Editing a nanobody against a HEAT repeat protein

The target is a HEAT repeat protein from Bacteroidota, possibly a single domain of it, and the binder is a 115-residue nanobody. All structures and outcomes here are computer predictions, with no affinity measured.

Target: MSDFVYFWGDTMARKSKKIPEPLDLSVEARWIRETLGDYGRSTDFLSVVDEWAVLPERIKGLVDLAVSGDVHPFPQYASHLLLHVARKNPEGVAIHHDQLLDGVLSTENTSVKRNGLGALLCLPLQPYREGDLLDWLFKVLQNPASQPGLISYSVRKLADFVKVYPELKEEVIMALEWRADMTGDSGLMVLGRFLTKSGRK

Starting design: QVQLVESGGGLVQAGGSLRLSCAASGFTDDAWLEAWYRQAPGKEREWVAAIYVDNGKTKYADSVKGRFTISRDNAKNTVYLQMNSLKPEDTAVYYCYVRDNGRYWGQGTQVTVSA

Predicted structure:
Amino acid sequence: MSDFVYFWGDTMARKSKKIPEPLDLSVEARWIRETLGDYGRSTDFLSVVDEWAVLPERIKGLVDLAVSGDVHPFPQYASHLLLHVARKNPEGVAIHHDQLLDGVLSTENTSVKRNGLGALLCLPLQPYREGDLLDWLFKVLQNPASQPGLISYSVRKLADFVKVYPELKEEVIMALEWRADMTGDSGLMVLGRFLTKSGRK
Amino acid sequence: QVQLVESGGGLVQAGGSLRLSCAASGFTDDAWLEAWYRQAPGKEREWVAAIYVDNGKTKYADSVKGRFTISRDNAKNTVYLQMNSLKPEDTAVYYCYVRDNGRYWGQGTQVTVSA
Repeated sequence: MSDFVYFWGDTMARKSKKIPEPLDLSVEARWIRETLGDYGRSTDFLSVVDEWAVLPERIKGLVDLAVSGDVHPFPQYASHLLLHVARKNPEGVAIHHDQLLDGVLSTENTSVKRNGLGALLCLPLQPYREGDLLDWLFKVLQNPASQPGLISYSVRKLADFVKVYPELKEEVIMALEWRADMTGDSGLMVLGRFLTKSGRK
Repeated sequence: QVQLVESGGGLVQAGGSLRLSCAASGFTDDAWLEAWYRQAPGKEREWVAAIYVDNGKTKYADSVKGRFTISRDNAKNTVYLQMNSLKPEDTAVYYCYVRDNGRYWGQGTQVTVSA
């Protein structure tokens, strides 16, 4: 089995090179990685979402690659595709919930955190590590540097928590009010969105 | 790791006052919200008052506004709840709460307001 297009170093500048992979990538993740490597950074690679969303092995590969220790851009691209796949087939992604959550909580990759949370938002709230997820969502709100997309997904996930645990509502409101003091009109919009999503009470 | 110890509960006549204290220890520098909750027999635990650690702003449940005051002594890492004009419906176990890198509760202190 010759890997002709896969070279170490810089000697093959005009051919697409395979980037070294982590030793323990799954077969499904390797397939995704090689396929993404062929397309490079094309913005059109989202064209595969409809096809992959109905294939369990592609969903598994996306999750495995997104939460892997692989090099840029593979976890970022895999998490971005996984987000769109989760919107199309939340049930297919839900069987990987625990692995996805573990990866989101542990990764240092901010794109994987944001895209992974977006994918988790498509899934029902589950008991596995829900306390760790809750604590992390509050830390996101407490950090003034958190990206707007991450704030938006966090607030929507907290609204899901409040529907199950109504006693959290006042704490979430207080966190969002604190944040609105720092962010002005944009923070007030986020608070208003939470109040609508957690019920009109 | 974070430990919260409430004190100051007791029996008081309606119209009277009590001051609750909550001494905190073992917390990280990430604490940002401190609060009091209460739970009457047969009822759900409810929020009473809160104070933001970083700027000292306070918030109160409608049922206690104007009667209760939350404050903080930063040097002692202690939160207070001054309860004035107490009513029998204020009878409950009062719990100190801290949002740090997690949720932390004290053991509770009983407040009983007699008619």

Numbering runs sequentially along each chain rather than following an antibody scheme. The nanobody starts against a largely helical, acidic surface. Its L33, W47, A50, Y52 and K59 gather around the target's M174, while W32, Y52 and D54 meet the target's W178. From CDR3, Y97 and R99 reach the target's E171.

Each design is compared with the best so far, called the reference. Edited positions always belong to the binder.

1. L33 rests on the target's M174, while R99 forms salt bridges with its D135 and E171 and lies against F138. Is L33Q+R99K predicted to increase binding, decrease it or leave it unchanged? Result: Decrease it. The model cannot place this design with confidence. Glutamine may suit the greasy methionine poorly, or lysine may lack arginine's reach.

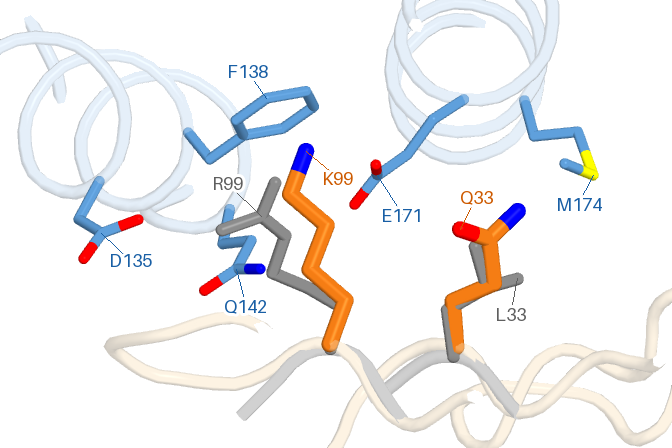
L33Q+R99K laid onto the earlier pose near the target's D135, E171 and M174, with old side chains gray, new ones orange and target residues blue. Only one of the repeated predictions is pictured each time, with dashes for its possible hydrogen bonds; the text follows the consensus of the predictions, so the two can differ.

2. Y52 touches the target's M174 and W178 and hydrogen-bonds to the M174 backbone. D54 leans on W178 and hydrogen-bonds to it. Is Y52L+D54E expected to increase affinity? Result: Yes, a large increase is expected, and this becomes the reference. L52 still touches both residues, E54 keeps the bond to W178, and framework Y37 gains the target's E167. A smaller side chain at 52 may let the binder settle differently, though either edit could be responsible.

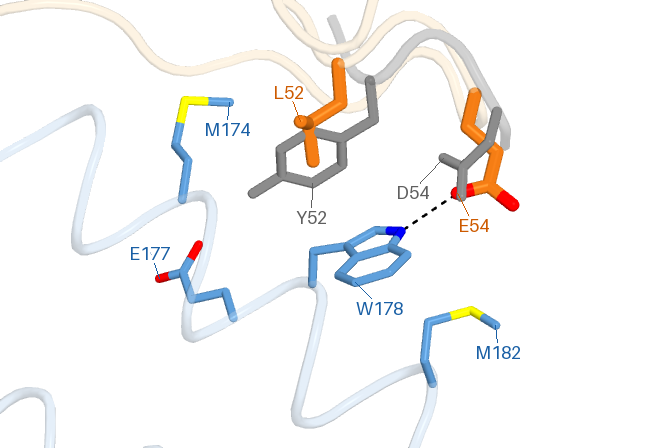
Y52L+D54E beside the target's M174 and W178.

3. E54 hydrogen-bonds to the target's W178, and R99 bridges its D135 and E171. Can I order E54I+R99I without worrying about losing binding? Result: No, predicted binding drops sharply. No reliable pose emerges. Isoleucine can supply neither the hydrogen bond nor the positive charge, which probably explains the loss.

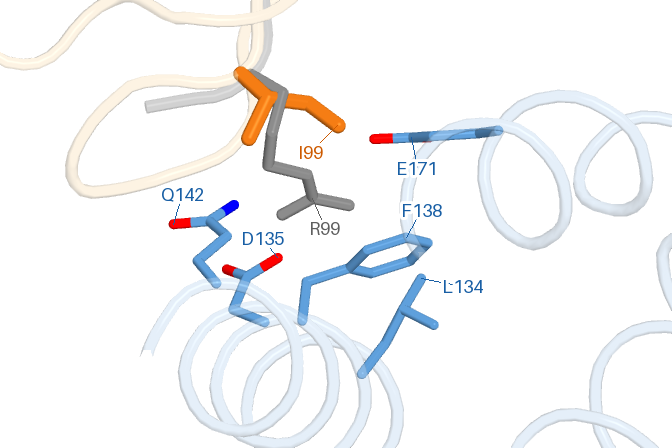
R99I laid onto the earlier pose near the target's D135, F138 and E171.

4. I51 only grazes the target's M174, while Y97 lies against its E171 and hydrogen-bonds to it. Which way does I51V+Y97M move predicted binding, if at all? Result: Down. V51 remains peripheral, and M97 touches E171 without a hydrogen bond. The binder's Y37 picks up a bond to E171, but its R103 loses the salt bridge to the target's D135, so the cost may be spread across CDR3.

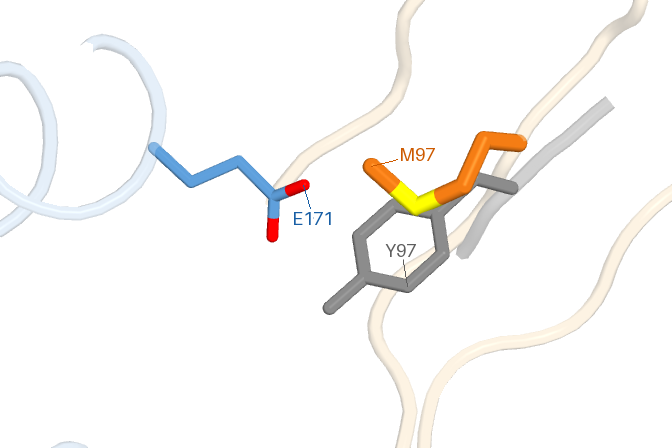
Y97M beside the target's E171.

5. R99 pairs with the target's D135 and E171, and G102 brushes D135. Is R99L+G102D expected to raise affinity? Result: No, a large decrease is expected. The docking becomes uncertain. Removing a positive charge and adding a negative one plausibly sets the loop against this acidic patch.

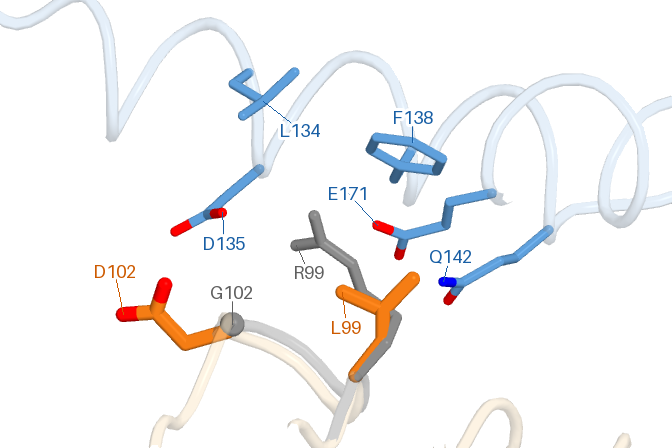
R99L+G102D laid onto the earlier pose near the target's D135 and E171.

6. A50 sits against the target's M174, and K57 now just skims its M174 and E177. Can I order A50L+K57E and expect to keep binding? Result: No, binding is predicted to fall steeply. The model finds no convincing arrangement. Leucine may crowd M174, and glutamate may be repelled by E177.

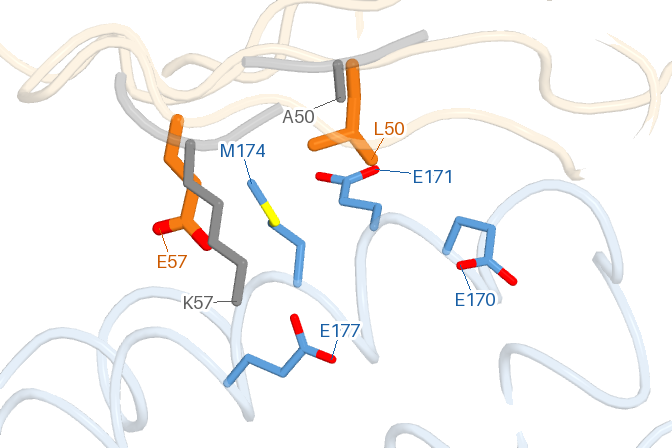
A50L+K57E near the target's M174 and E177.

7. W32 rests on the target's Q142 and W178, and R99 links its D135 and E171. Does W32Y+R99L increase, decrease or preserve predicted binding? Result: A large decrease, with no dependable pose. R99L also appears in design 5, making the lost salt bridges the likelier cause, though the effect of W32Y is unresolved.

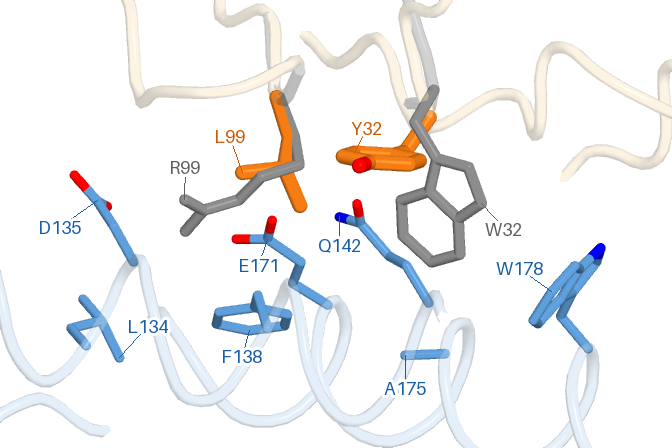
W32Y+R99L laid onto the earlier pose near the target's D135, Q142, E171 and W178.

8. I51 hardly meets the target, whereas R103 forms a salt bridge with the target's D135 and hydrogen-bonds to its G131 backbone. Should I51L+R103K increase affinity? Result: No, a large decrease is expected. Both edits are conservative, yet the binder's placement becomes unclear. Lysine may not reproduce arginine's spread of hydrogen bonds, or leucine may disturb CDR2 from within.

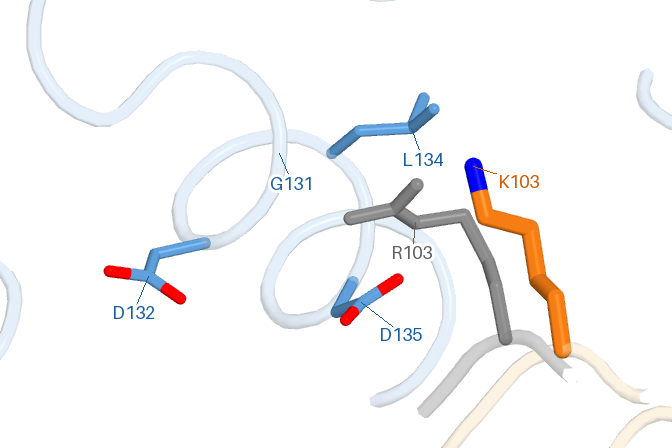
R103K near the target's G131 and D135.

9. R99 lies on the target's F138 and pairs with D135 and E171, while D100 grazes its Q142. Is R99W+D100T safe to order without losing binding? Result: No, modelled binding drops heavily, and no pose is trustworthy. Tryptophan could in principle stack on F138, but it offers no charge to the neighboring acids.

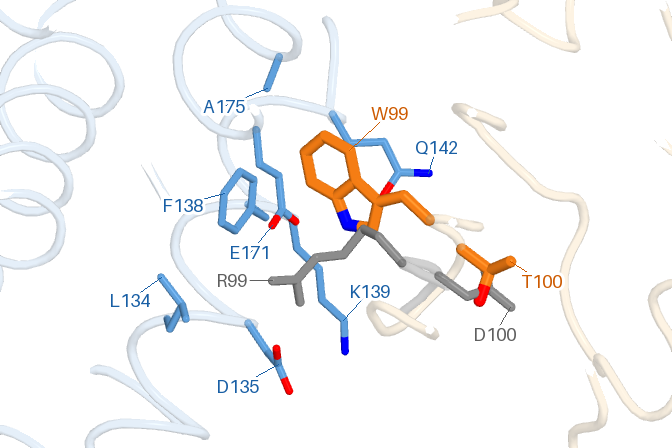
R99W+D100T near the target's D135, F138, Q142 and E171.

10. E54 bonds to the target's W178, and R103 holds its G131 and D135. What is the predicted effect of E54Q+R103L on binding? Result: A decrease. Q54 gives up the bond and barely reaches the target's Q142, while L103 moves onto its Y165 and E167. That new packing apparently fails to repay the lost polar contacts.

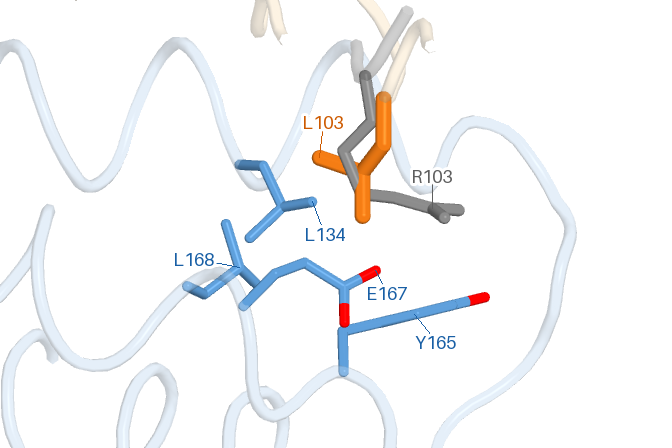
R103L near the target's Y165 and E167, with the old binder laid onto the new pose.

11. L33 touches the target's E171 and M174, and L52 touches its M174 and W178. Is L33Y+L52I expected to increase affinity? Result: Yes, an increase is expected, and this becomes the reference. Y33 keeps the same partners, while I52 touches only M174. The binder's R103 switches its salt bridge to the target's E167, and the G102 backbone bonds to D135. A ring at 33 may cover the methionine better, but the edits are not tested separately.

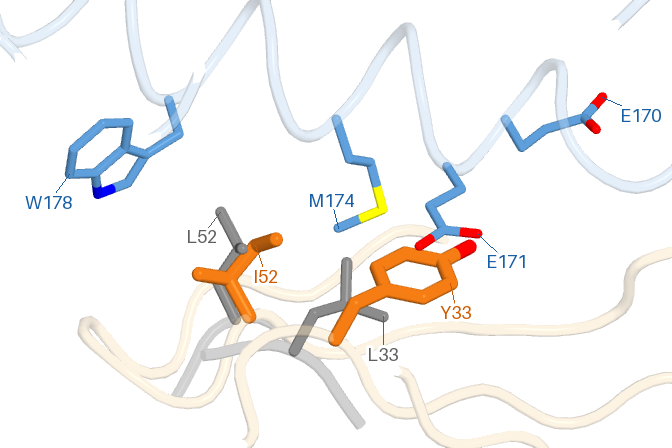
L33Y+L52I beside the target's E171, M174 and W178.

12. R99 bridges the target's D135 and E171, and N101 hydrogen-bonds to its K139. Can I order R99N+N101R without sacrificing binding? Result: No, predicted binding drops. N99 manages only a hydrogen bond to E171, and R101 scarcely touches the like-charged K139. The loop's net charge is unchanged, suggesting that the charge's location matters.

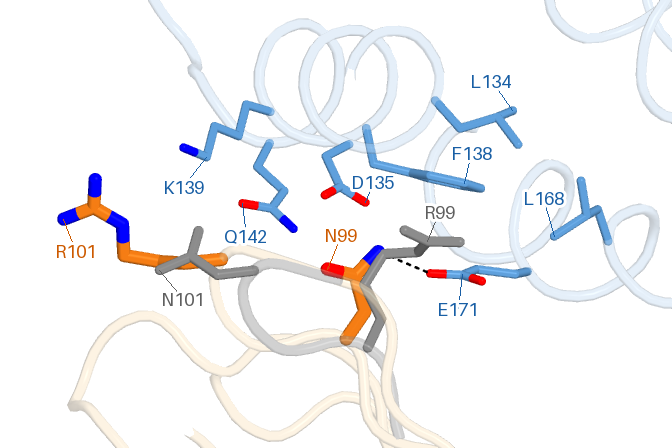
R99N+N101R near the target's D135, K139 and E171.

13. Y33 lies on the target's E171 and M174, and R99 pairs with its D135 and E171. Does Y33R+R99K strengthen, weaken or maintain predicted binding? Result: It weakens it greatly, leaving the pose undetermined. As in design 1, a polar residue at 33 accompanies lysine at 99, so the blame cannot be divided.

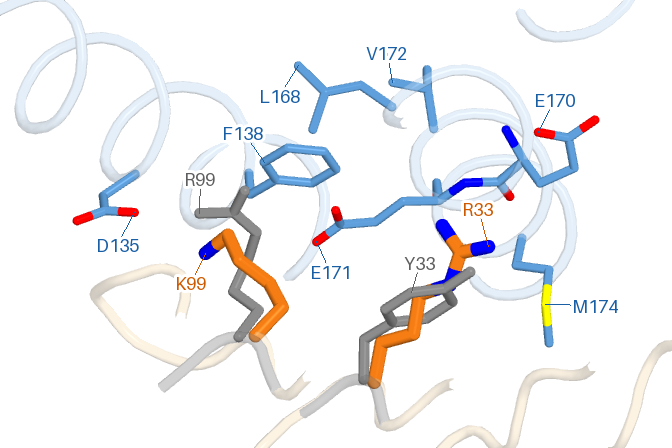
Y33R+R99K laid onto the earlier pose near the target's D135, E171 and M174.

14. Y33 and I52 both touch the target's M174, and Y33 also meets E171. Is Y33F+I52F expected to improve affinity? Result: No, a large decrease is expected. F33 adds the target's E170 and F52 reaches its E171 and A175, but the binder's W32 and E54 lose their hold on W178. Two rings may crowd M174 and shift the binder.

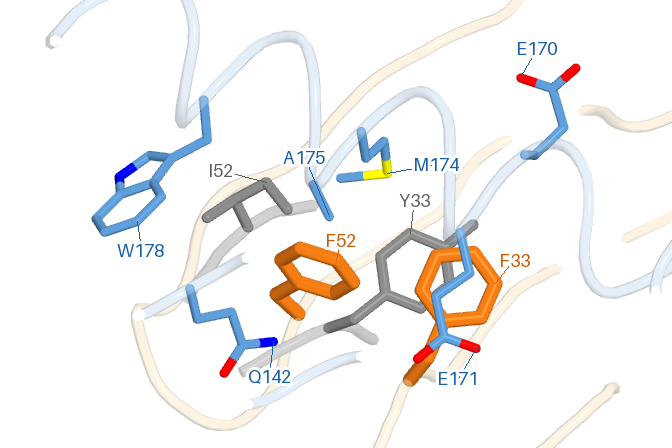
Y33F+I52F among the target's E171, M174, A175 and W178.

15. W32 rests on the target's Q142 and W178, and Y33 on its E171 and M174. Can I order W32Q+Y33F without risking binding? Result: Yes, predicted binding improves, and this becomes the reference. F33 keeps its partners, while Q32 makes little contact. The binder's N55 now meets W178 and N101 bonds to the target's G131 backbone, although E54 and Y97 lose hydrogen bonds. The contacts do not clearly explain the gain, but tolerance of F33 here points toward I52F as the trouble in design 14.

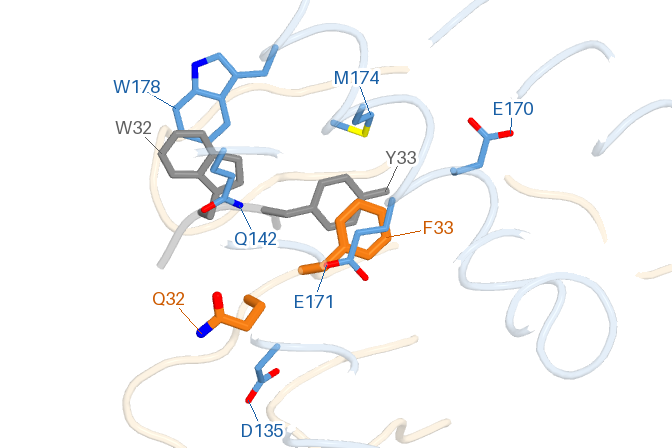
W32Q+Y33F near the target's Q142, E171, M174 and W178.

16. E54 now only brushes the target's Q142 and W178, while R99 still joins its D135, F138 and E171. How does E54D+R99K affect predicted binding? Result: A large decrease. D54 has no stable contact, and K99 keeps D135 but loses E171 and F138. Since E54 was already peripheral, the likelier cause is lysine failing to span the site.

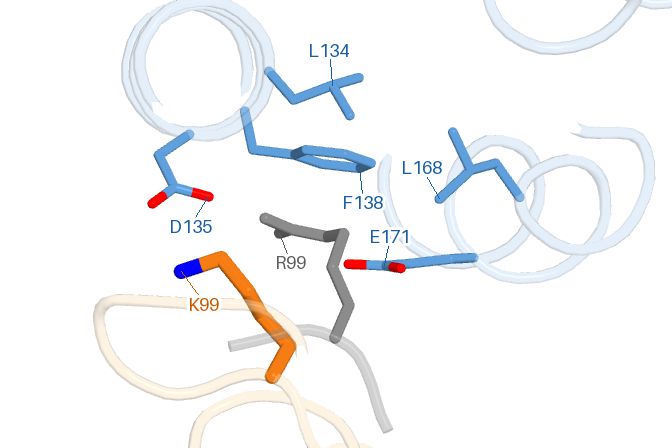
R99K near the target's D135, F138 and E171.

Design 15 is the best overall, carrying W32Q+L33F+Y52I+D54E relative to the start. Its predicted binding is far better, and its modelled interface is confident.

Final design: QVQLVESGGGLVQAGGSLRLSCAASGFTDDAQFEAWYRQAPGKEREWVAAIIVENGKTKYADSVKGRFTISRDNAKNTVYLQMNSLKPEDTAVYYCYVRDNGRYWGQGTQVTVSA

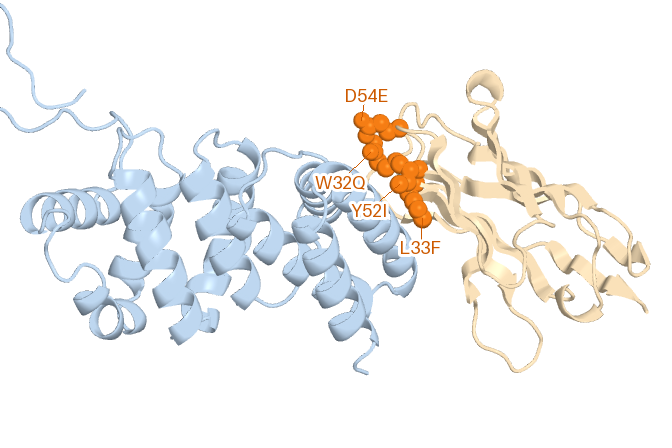
The final complex, with the target pale blue, the binder pale orange and side chains that differ from the start as orange spheres.

What does this target want? The predictions favor arginine at binder position 99, spanning the target's D135 and E171 while lying on F138. Every design replacing it fares worse, though each carries a second edit. They also favor arginine at 103, which ends up paired with the target's E130 and E167, and a polar N101 bonding to its G131, D132 and D135.

Around the target's M174, the favored arrangement is an aromatic ring at 33, a small A50 and an aliphatic residue at 52, with K59 reaching the target's E177. The binder's Y37, Y97 and W105 cover the target's E167, while N55 and K57 meet its W178. Tryptophan at 32 appears dispensable.

The predictions discourage lysine as a stand-in for either arginine, new negative charges facing the acidic surface, polar residues at 33, and extra bulk at 50 or 52. Each warning rests on paired edits, so it remains an inference.